Tuning a helical minibinder against a streptococcal immunity protein

A tyrosine on a loop is the most distinctive residue of this site on the Immunity protein 40 domain-containing protein from Streptococcus. Its ring offers a broad face for packing, and its hydroxyl can form hydrogen bonds. Elsewhere, the site mixes acidic side chains with nonpolar ones.

Target sequence: MKMNFEHIHKRGINLKHLGINAYAYSYSVITDLLAIVQANNLTILGGDVFCYKNAQLTHTYDNWHYEKQDPTSDCSKSILQTEKYIRDYVKNHGKHYYFSIVLEEPID

Starting binder, 81 residues: MSIEEKVREIMEKLENGEVVEFNDINKLLNIEVEDEEKRGELLEKFKEFLDELAEKNSEEYKRVLDAALARRERLRRARRR

A model of the two together, with the target as the first chain:
């Protein structure tokens, strides 16, 4: 399985300042990110929401998780849940937030 | 008990170390407050309270933030079973 995350990482913001080896993405990038996750047949275990305060991304304390159900459908179901959460979040809070997902495999 | 008194109780639990994660606040509010709009207002008040604690670099804030960041690793450990 080939991981194509290197290109999408350039469209994200590194969370290293929080001690997290991962990236956060604006709403405009989410569709492309989820397409890569689907192409790799990975399950999204959950995620976290960030926003800028004083020119640095900080944790909003908002988060979600996916309860694994069935290995044959977990990838698709976790992607749908993630897309719905983010869409609803943007609807309720606006577009100035960033989202970081937790994948079942530790991928940067 | 009024909604404001419930909020004050939860803040006291946080200050006393009884609440470790922000999701524990969500759980308490879901039990105590049925109105979704009011739950949202209370959550925003808690985020403001945490912001004040963060400006003071308080131990309560650090505990809540550390727990939120550590949650990501707990999700992965659950998948290893």
């Amino acid at each position: 399985m080939k991981m194509n995350f290197e290109h999408i990482h350039k469209r994200g913001i590194n969370l290293k300042h929080l001690g997290i080896n991962a990236y956060a993405y604006s709403y405009s990038v989410i569709t492309d990110l989820l397409a890569i996750v689907q192409a790799n047949n990975l399950t999204i275990l959950g995620g976290d929401v960030f926003c800028y305060k004083n020119a640095q991304l900080t944790h909003t304390y908002d988060n979600w998780h996916y309860e694994k159900q069935d290995p044959t459908s977990d990838c698709s179901k976790s992607i749908l849940q993630t897309e719905k959460y983010i869409r609803d979040y943007v609807k309720n809070h606006g577009k100035h937030y960033y989202f970081s997902i937790v994948l079942e495999e530790p991928i940067d | 008990m009024s909604i404001e008194e419930k909020v004050r109780e939860i803040m006291e639990k946080l200050e006393n170390g009884e609440v470790v994660e922000f999701n524990d606040i969500n759980k308490l509010l879901n039990i105590e407050v049925e109105d979704e709009e009011k739950r949202g207002e209370l959550l925003e008040k808690f985020k403001e309270f945490l912001d004040e604690l963060a400006e003071k670099n308080s131990e309560e804030y650090k505990r809540v933030l550390d727990a939120a960041l550590a949650r990501r690793e707990r999700l992965r450990r659950a998948r290893r079973r």

The tyrosine is target Y61, and binder F22 and L50 rest against it from the outset. The binder happens to have its own Y61, so watch which chain is meant. Every substitution is made in the binder, and each mutant is built on and compared with the best design so far, called the template. All structures and effects described here come from computation, and none was measured in the laboratory.

Mutant 1. K45E reverses the charge of a helix 3 lysine that has no lasting contact with the target. Predicted binding is reduced. The mutant cannot be placed reliably on the target, and the contacts offer no explanation.

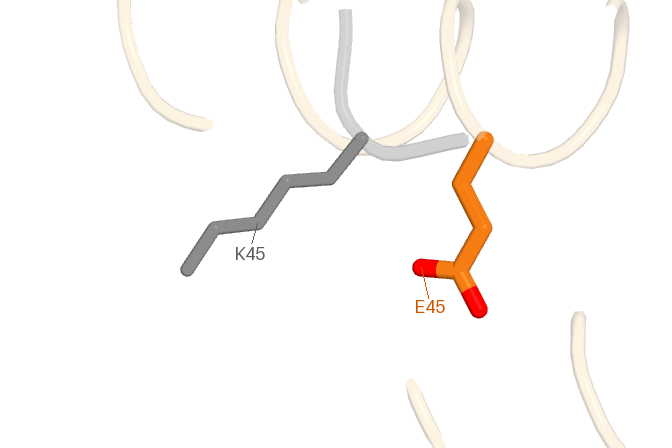
Close-up of K45E, with the old side chain gray and the new one orange; target residues, blue in other close-ups, are too distant to be drawn. In every panel, a dashed line is a polar contact in that particular model; the text counts only contacts that most of the models share.

Mutant 2. R8E in helix 1 is paired with A78R in a loop near the binder's end; neither original residue steadily touches the target. The pair is strongly disfavored by the calculation. No dependable binding mode emerges, and the effects of the two charge changes cannot be separated.

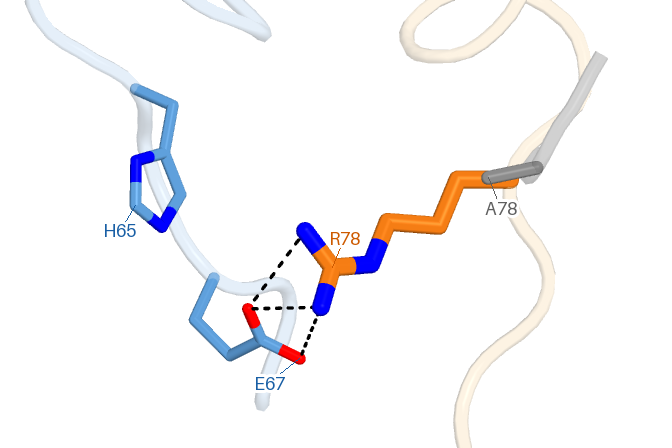
A78R beside target H65 and E67.

Mutant 3. A68G removes a helix 4 methyl group that just grazes target D48 and H59. This mutant underperforms badly in silico. Its position on the target is uncertain, possibly because flexible glycine loosens the helix that supplies much of the interface.

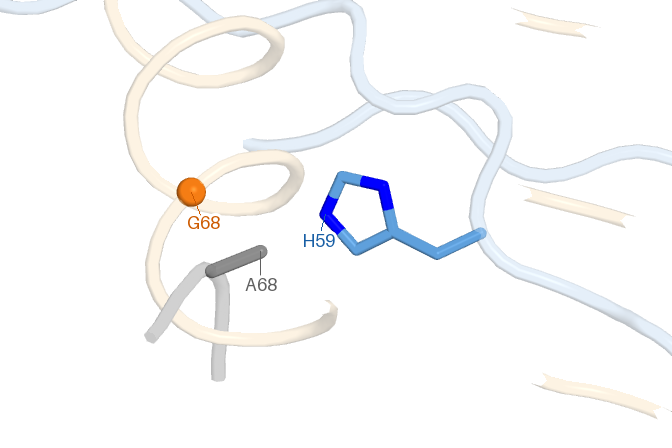
A68G laid onto the template's pose, with target H59.

Mutant 4. Y61R and R71N both alter helix 4. Binder Y61 only brushes target Y61, whereas binder R71 forms a salt bridge with target D48, lies against and hydrogen-bonds to N63, and bonds to the backbone of W64. The predicted effect is strongly negative, with no credible complex. Asparagine is probably too short to replace the arginine and lacks its charge, though Y61R may also contribute.

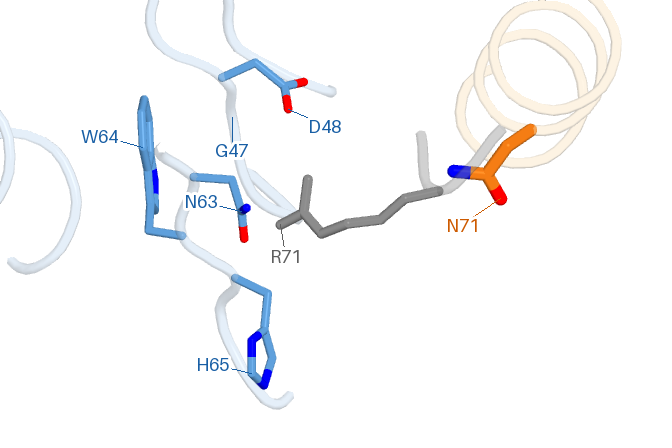
R71N superimposed on the template's pose, with target G47, D48, N63, W64 and H65.

Mutant 5. F22Y adds a hydroxyl to the helix 2 ring resting on target Y61, while R71F replaces the arginine that engages target D48, N63 and W64. Together they are predicted to diminish binding sharply. The interface is left unresolved. A phenyl ring cannot reproduce arginine's polar bonds, a plausible cause that this pairing does not isolate.

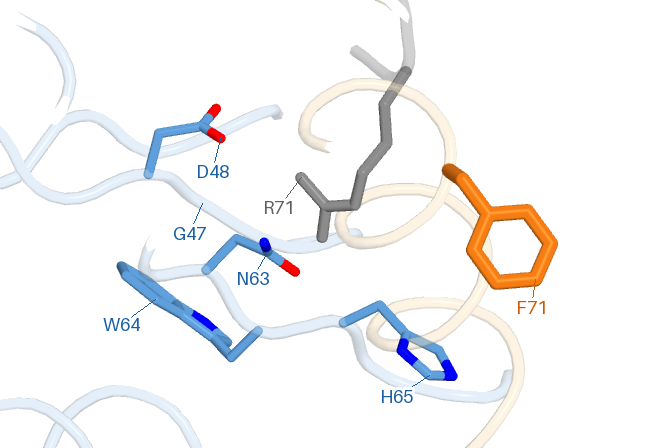
R71F laid onto the template's pose, among target G47, D48, N63, W64 and H65.

Mutant 6. F22M and L50Y change the side chains that meet target Y61 from helices 2 and 3. Predicted binding is greatly reduced, and no reliable arrangement is found. Methionine and tyrosine can both make nonpolar contacts, so shape may matter here as well as hydrophobicity.

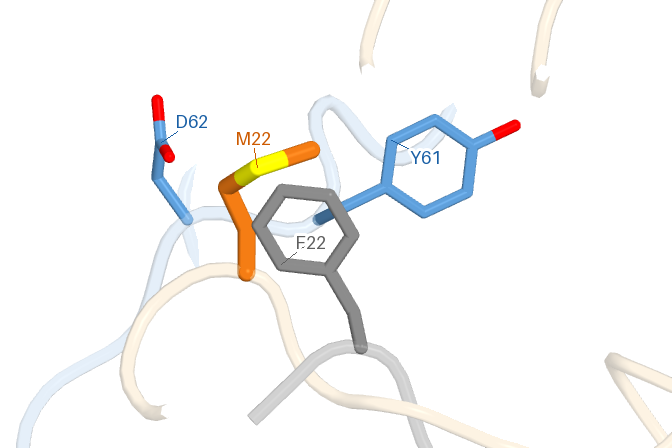
F22M overlaid on the template's pose, near target Y61 and D62.

Mutant 7. L50P puts proline in place of the helix 3 leucine lying against target Y61. The calculation heavily disfavors it and yields no trustworthy complex. Proline lacks the backbone NH used in helical hydrogen bonding, so it likely distorts the helix as well as removing leucine's packing.

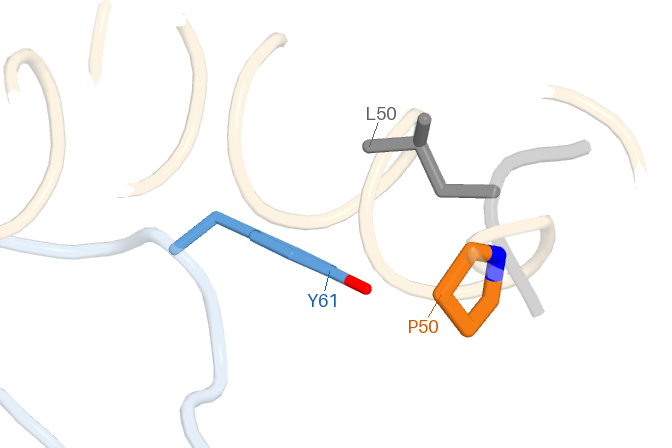
L50P laid onto the template's pose, with target Y61.

Mutant 8. N23Q lengthens by one methylene the helix 2 side chain that hydrogen-bonds to target N63. It underperforms by a wide margin in silico, leaving the binding mode unclear. Since the amide is retained, the position may depend on exact reach.

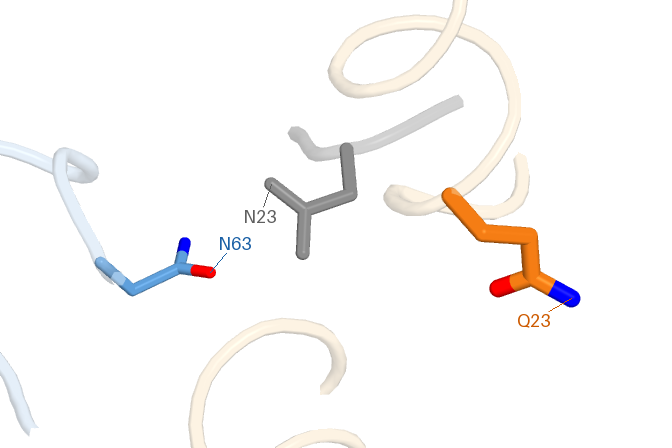
N23Q superimposed on the template's pose, with target N63.

Mutant 9. L14I changes a helix 1 residue without steady target contact, and F22N replaces a ring that leans on target Y61. The predicted effect is very negative, and the binder has no well-defined placement. A small polar amide is probably a poor stand-in for the ring, although isoleucine could also disturb the binder's fold.

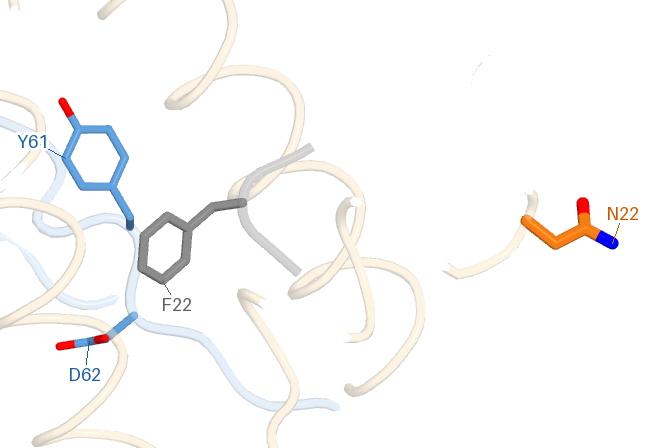
F22N overlaid on the template's pose, beside target Y61 and D62.

Mutant 10. L50F enlarges a side chain touching target Y61. It comes with R76P, at a helix 4 arginine that lies across target L45, V102 and P106 and hydrogen-bonds to the L103 backbone. Predicted binding is much reduced, with no dependable structure to inspect. Crowding at position 50, a disrupted helix at 76 or the loss of the arginine's contacts could each be responsible.

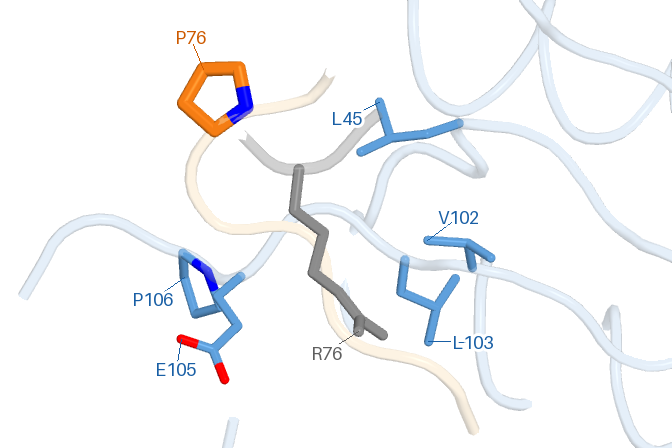
R76P with target L45, V102, L103, E105 and P106.

Mutant 11. A68L enlarges the helix 4 alanine that scarcely reaches target D48 and H59. The mutant outperforms the template in silico. Binder L68 now nestles against target H59 and Y61, suggesting that it fills space left empty by alanine, and emptier still by glycine. A68L is carried forward in the new template.

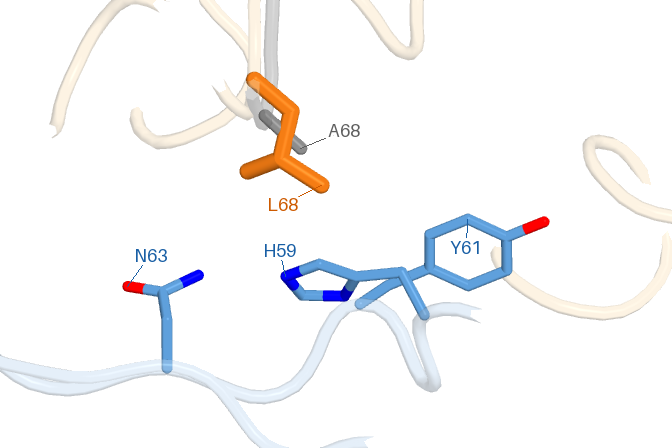
A68L with target H59, Y61 and N63.

Mutant 12. N26R places a long, positive side chain on helix 2, where asparagine makes only glancing contact with target N63. It is strongly disfavored by the calculation. No convincing complex results, so there are no new contacts to explain why.

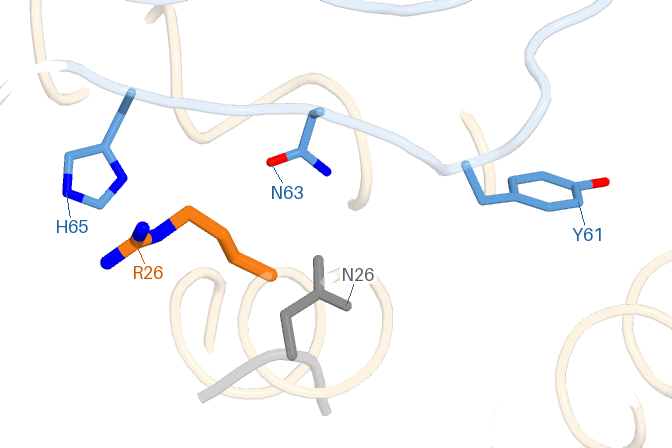
N26R laid onto the template's pose, near target Y61, N63 and H65.

Mutant 13. L43M changes a helix 3 leucine that skims target D62. Alongside it, Y61W replaces the binder tyrosine, which in this template packs against and hydrogen-bonds to target Y61. The pair is predicted to diminish binding greatly, and its placement is uncertain. Tryptophan's bulk and missing hydroxyl may spoil the tyrosine pairing, but L43M cannot be excluded.

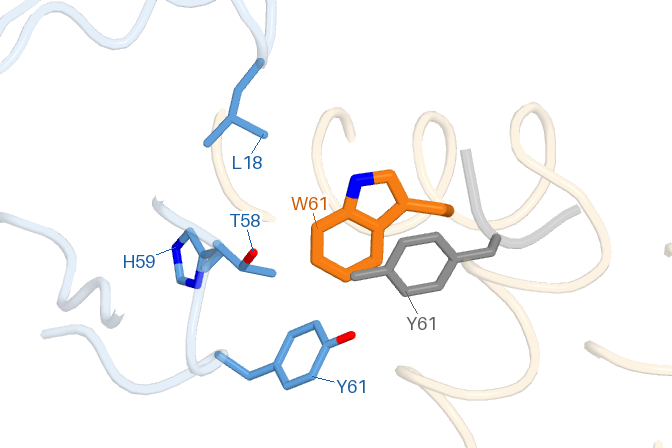
Binder Y61W with target L18, T58, H59 and Y61.

Mutant 14. K13R, at a helix 1 lysine with no regular target contact, is combined with N26R, at the asparagine that grazes target N63. Predicted binding is greatly improved. Binder R26 forms a salt bridge with target D62, a natural charge match, while R13 makes no steady contact. Because N26R alone fared poorly on the same template, the bridge cannot take all the credit. K13R matters in this context, though the contacts do not show how. Both substitutions join A68L in the template.

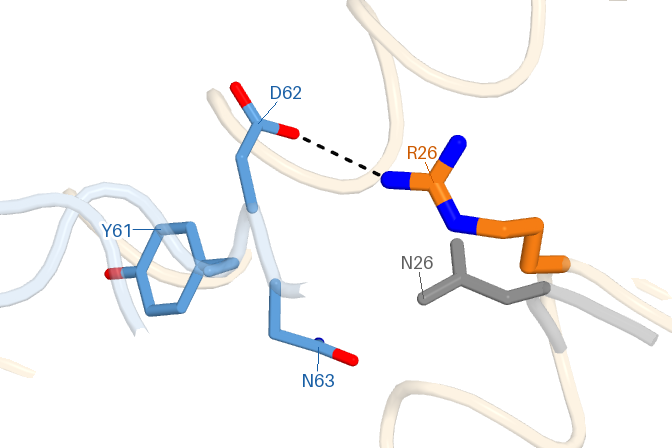
N26R with target Y61, D62 and N63.

Mutant 15. I31E alters a helix 2 residue lacking steady target contact, and L69R replaces the helix 4 leucine resting on target I20. The predicted effect is strongly negative. Binder R69 lies against target G19 and I20 and hydrogen-bonds to the L18 backbone. Binder R26 gains a bond to the backbone of target Y61, but binder R71 loses its hydrogen bond to target N63, hinting at a shifted fit.

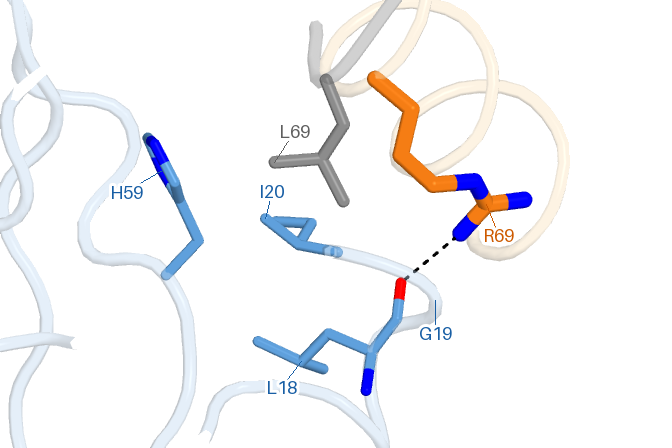
L69R in mutant 15, with target L18, G19, I20 and H59.

Mutant 16. N16S, at a helix 1 position with no persistent target contact, accompanies L69R, at the leucine on target I20. This mutant underperforms markedly in silico. R69 makes the same contacts as before, and binder K47 gains a hydrogen bond to the backbone of target T60. Target Y61, however, loses its hydrogen bond with binder D51 and its packing with L68, which may outweigh the gains.

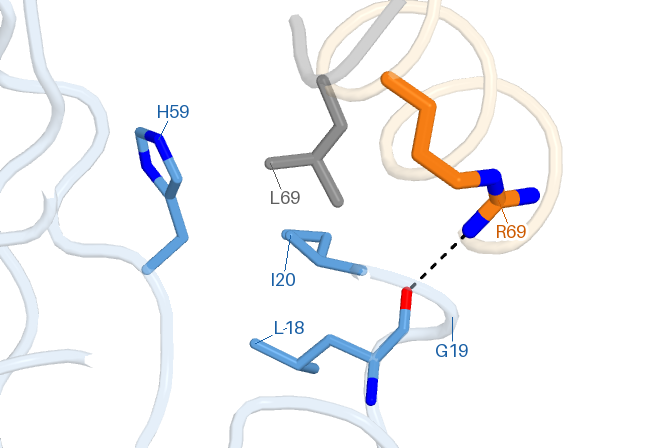
L69R in mutant 16, beside target L18, G19, I20 and H59.

Mutant 17. E60V removes a helix 4 charge with no steady target partner, while L69R replaces the leucine touching target I20. Predicted binding is sharply reduced. R69 repeats its contacts, and binder V64, L65 and L68 gain packing against target Y61, L18 and I20, respectively. Yet binder Y61 and L68 stop packing against target Y61, and binder R71 loses its hydrogen bond to target N63. The new contacts seem a poor exchange for the old.

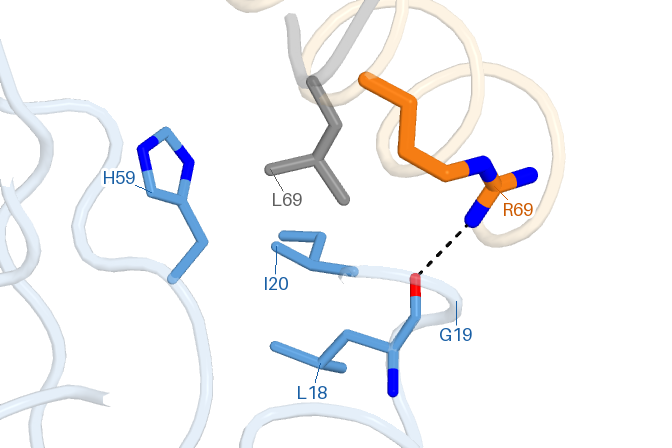
L69R in mutant 17, near target L18, G19, I20 and H59.

Mutant 18. L69R now stands alone, changing only the leucine on target I20. The calculation strongly disfavors it, so this substitution could by itself account for the preceding three results. R69 again meets target L18, G19 and I20, and binder R26 bonds to the backbone of target Y61. Lost are the hydrogen bonds from binder D51 to target Y61 and from binder R71 to target N63, along with L68's packing on target Y61. Accommodating arginine at this nonpolar spot apparently unsettles the interface elsewhere.

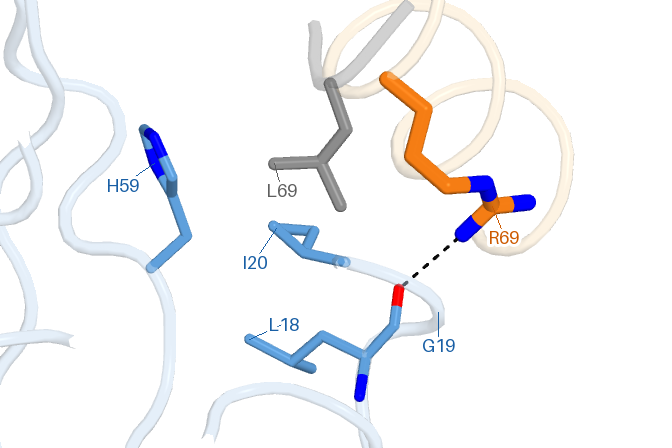
L69R alone, with target L18, G19, I20 and H59.

Mutant 19. S58P introduces proline at a helix 4 serine that makes no consistent target contact. It is predicted to diminish binding substantially. P58 has no steady contact either, and binder R26 gains a bond to the backbone of target Y61. Farther along helix 4, R71 loses its hydrogen bond to target N63 and R76 its packing against target L45. Proline may change how the whole helix sits.

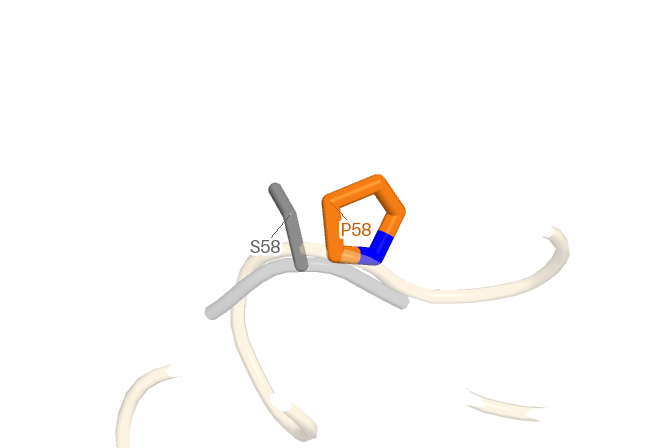
S58P, with no target residue near enough to be drawn.

The best design overall is mutant 14, which carries K13R, N26R and A68L. It far outperforms the starting binder in silico, and its interface is predicted with confidence.

Final sequence: MSIEEKVREIMERLENGEVVEFNDIRKLLNIEVEDEEKRGELLEKFKEFLDELAEKNSEEYKRVLDALLARRERLRRARRR

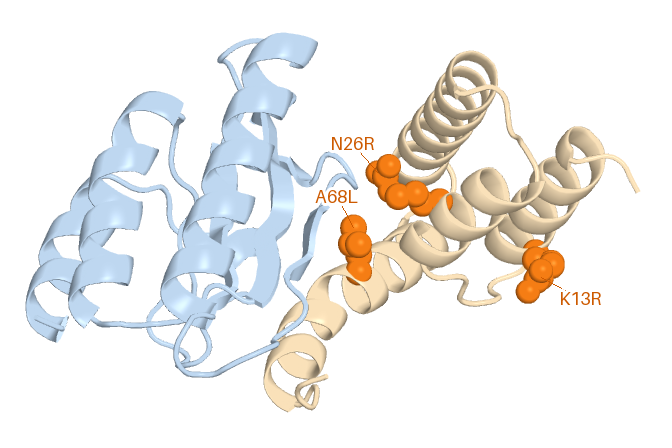
The whole final complex, with the target pale blue, the binder pale orange and the side chains that differ from the start as orange spheres.

The predictions favor a binder that surrounds target Y61 with well-fitted nonpolar and aromatic side chains: F22, L50, its own Y61, and a leucine at 68 that also reaches target H59. Around this cluster they favor matched polar partners, with binder K47 and R26 at target D62, binder D51 at target K53 and Y61, and the short amide of binder N23 at target N63. Arginine at 26 is supported only in company with R13.

Along helix 4, the favored design keeps leucine at 69 against target I20 and at 75 against target L45. Its arginines supply charge, packing and backbone hydrogen bonds together: R71 and R72 pair with target D48, while R76 crosses target L45, V102 and P106 and pairs with D108. The calculations argue against proline at helical positions 50 and 58, glycine at 68, glutamine at 23, glutamate at 45 and arginine at 69. Replacing F22, R71, R76 or binder Y61 also looks unfavorable, though that evidence comes only from paired substitutions.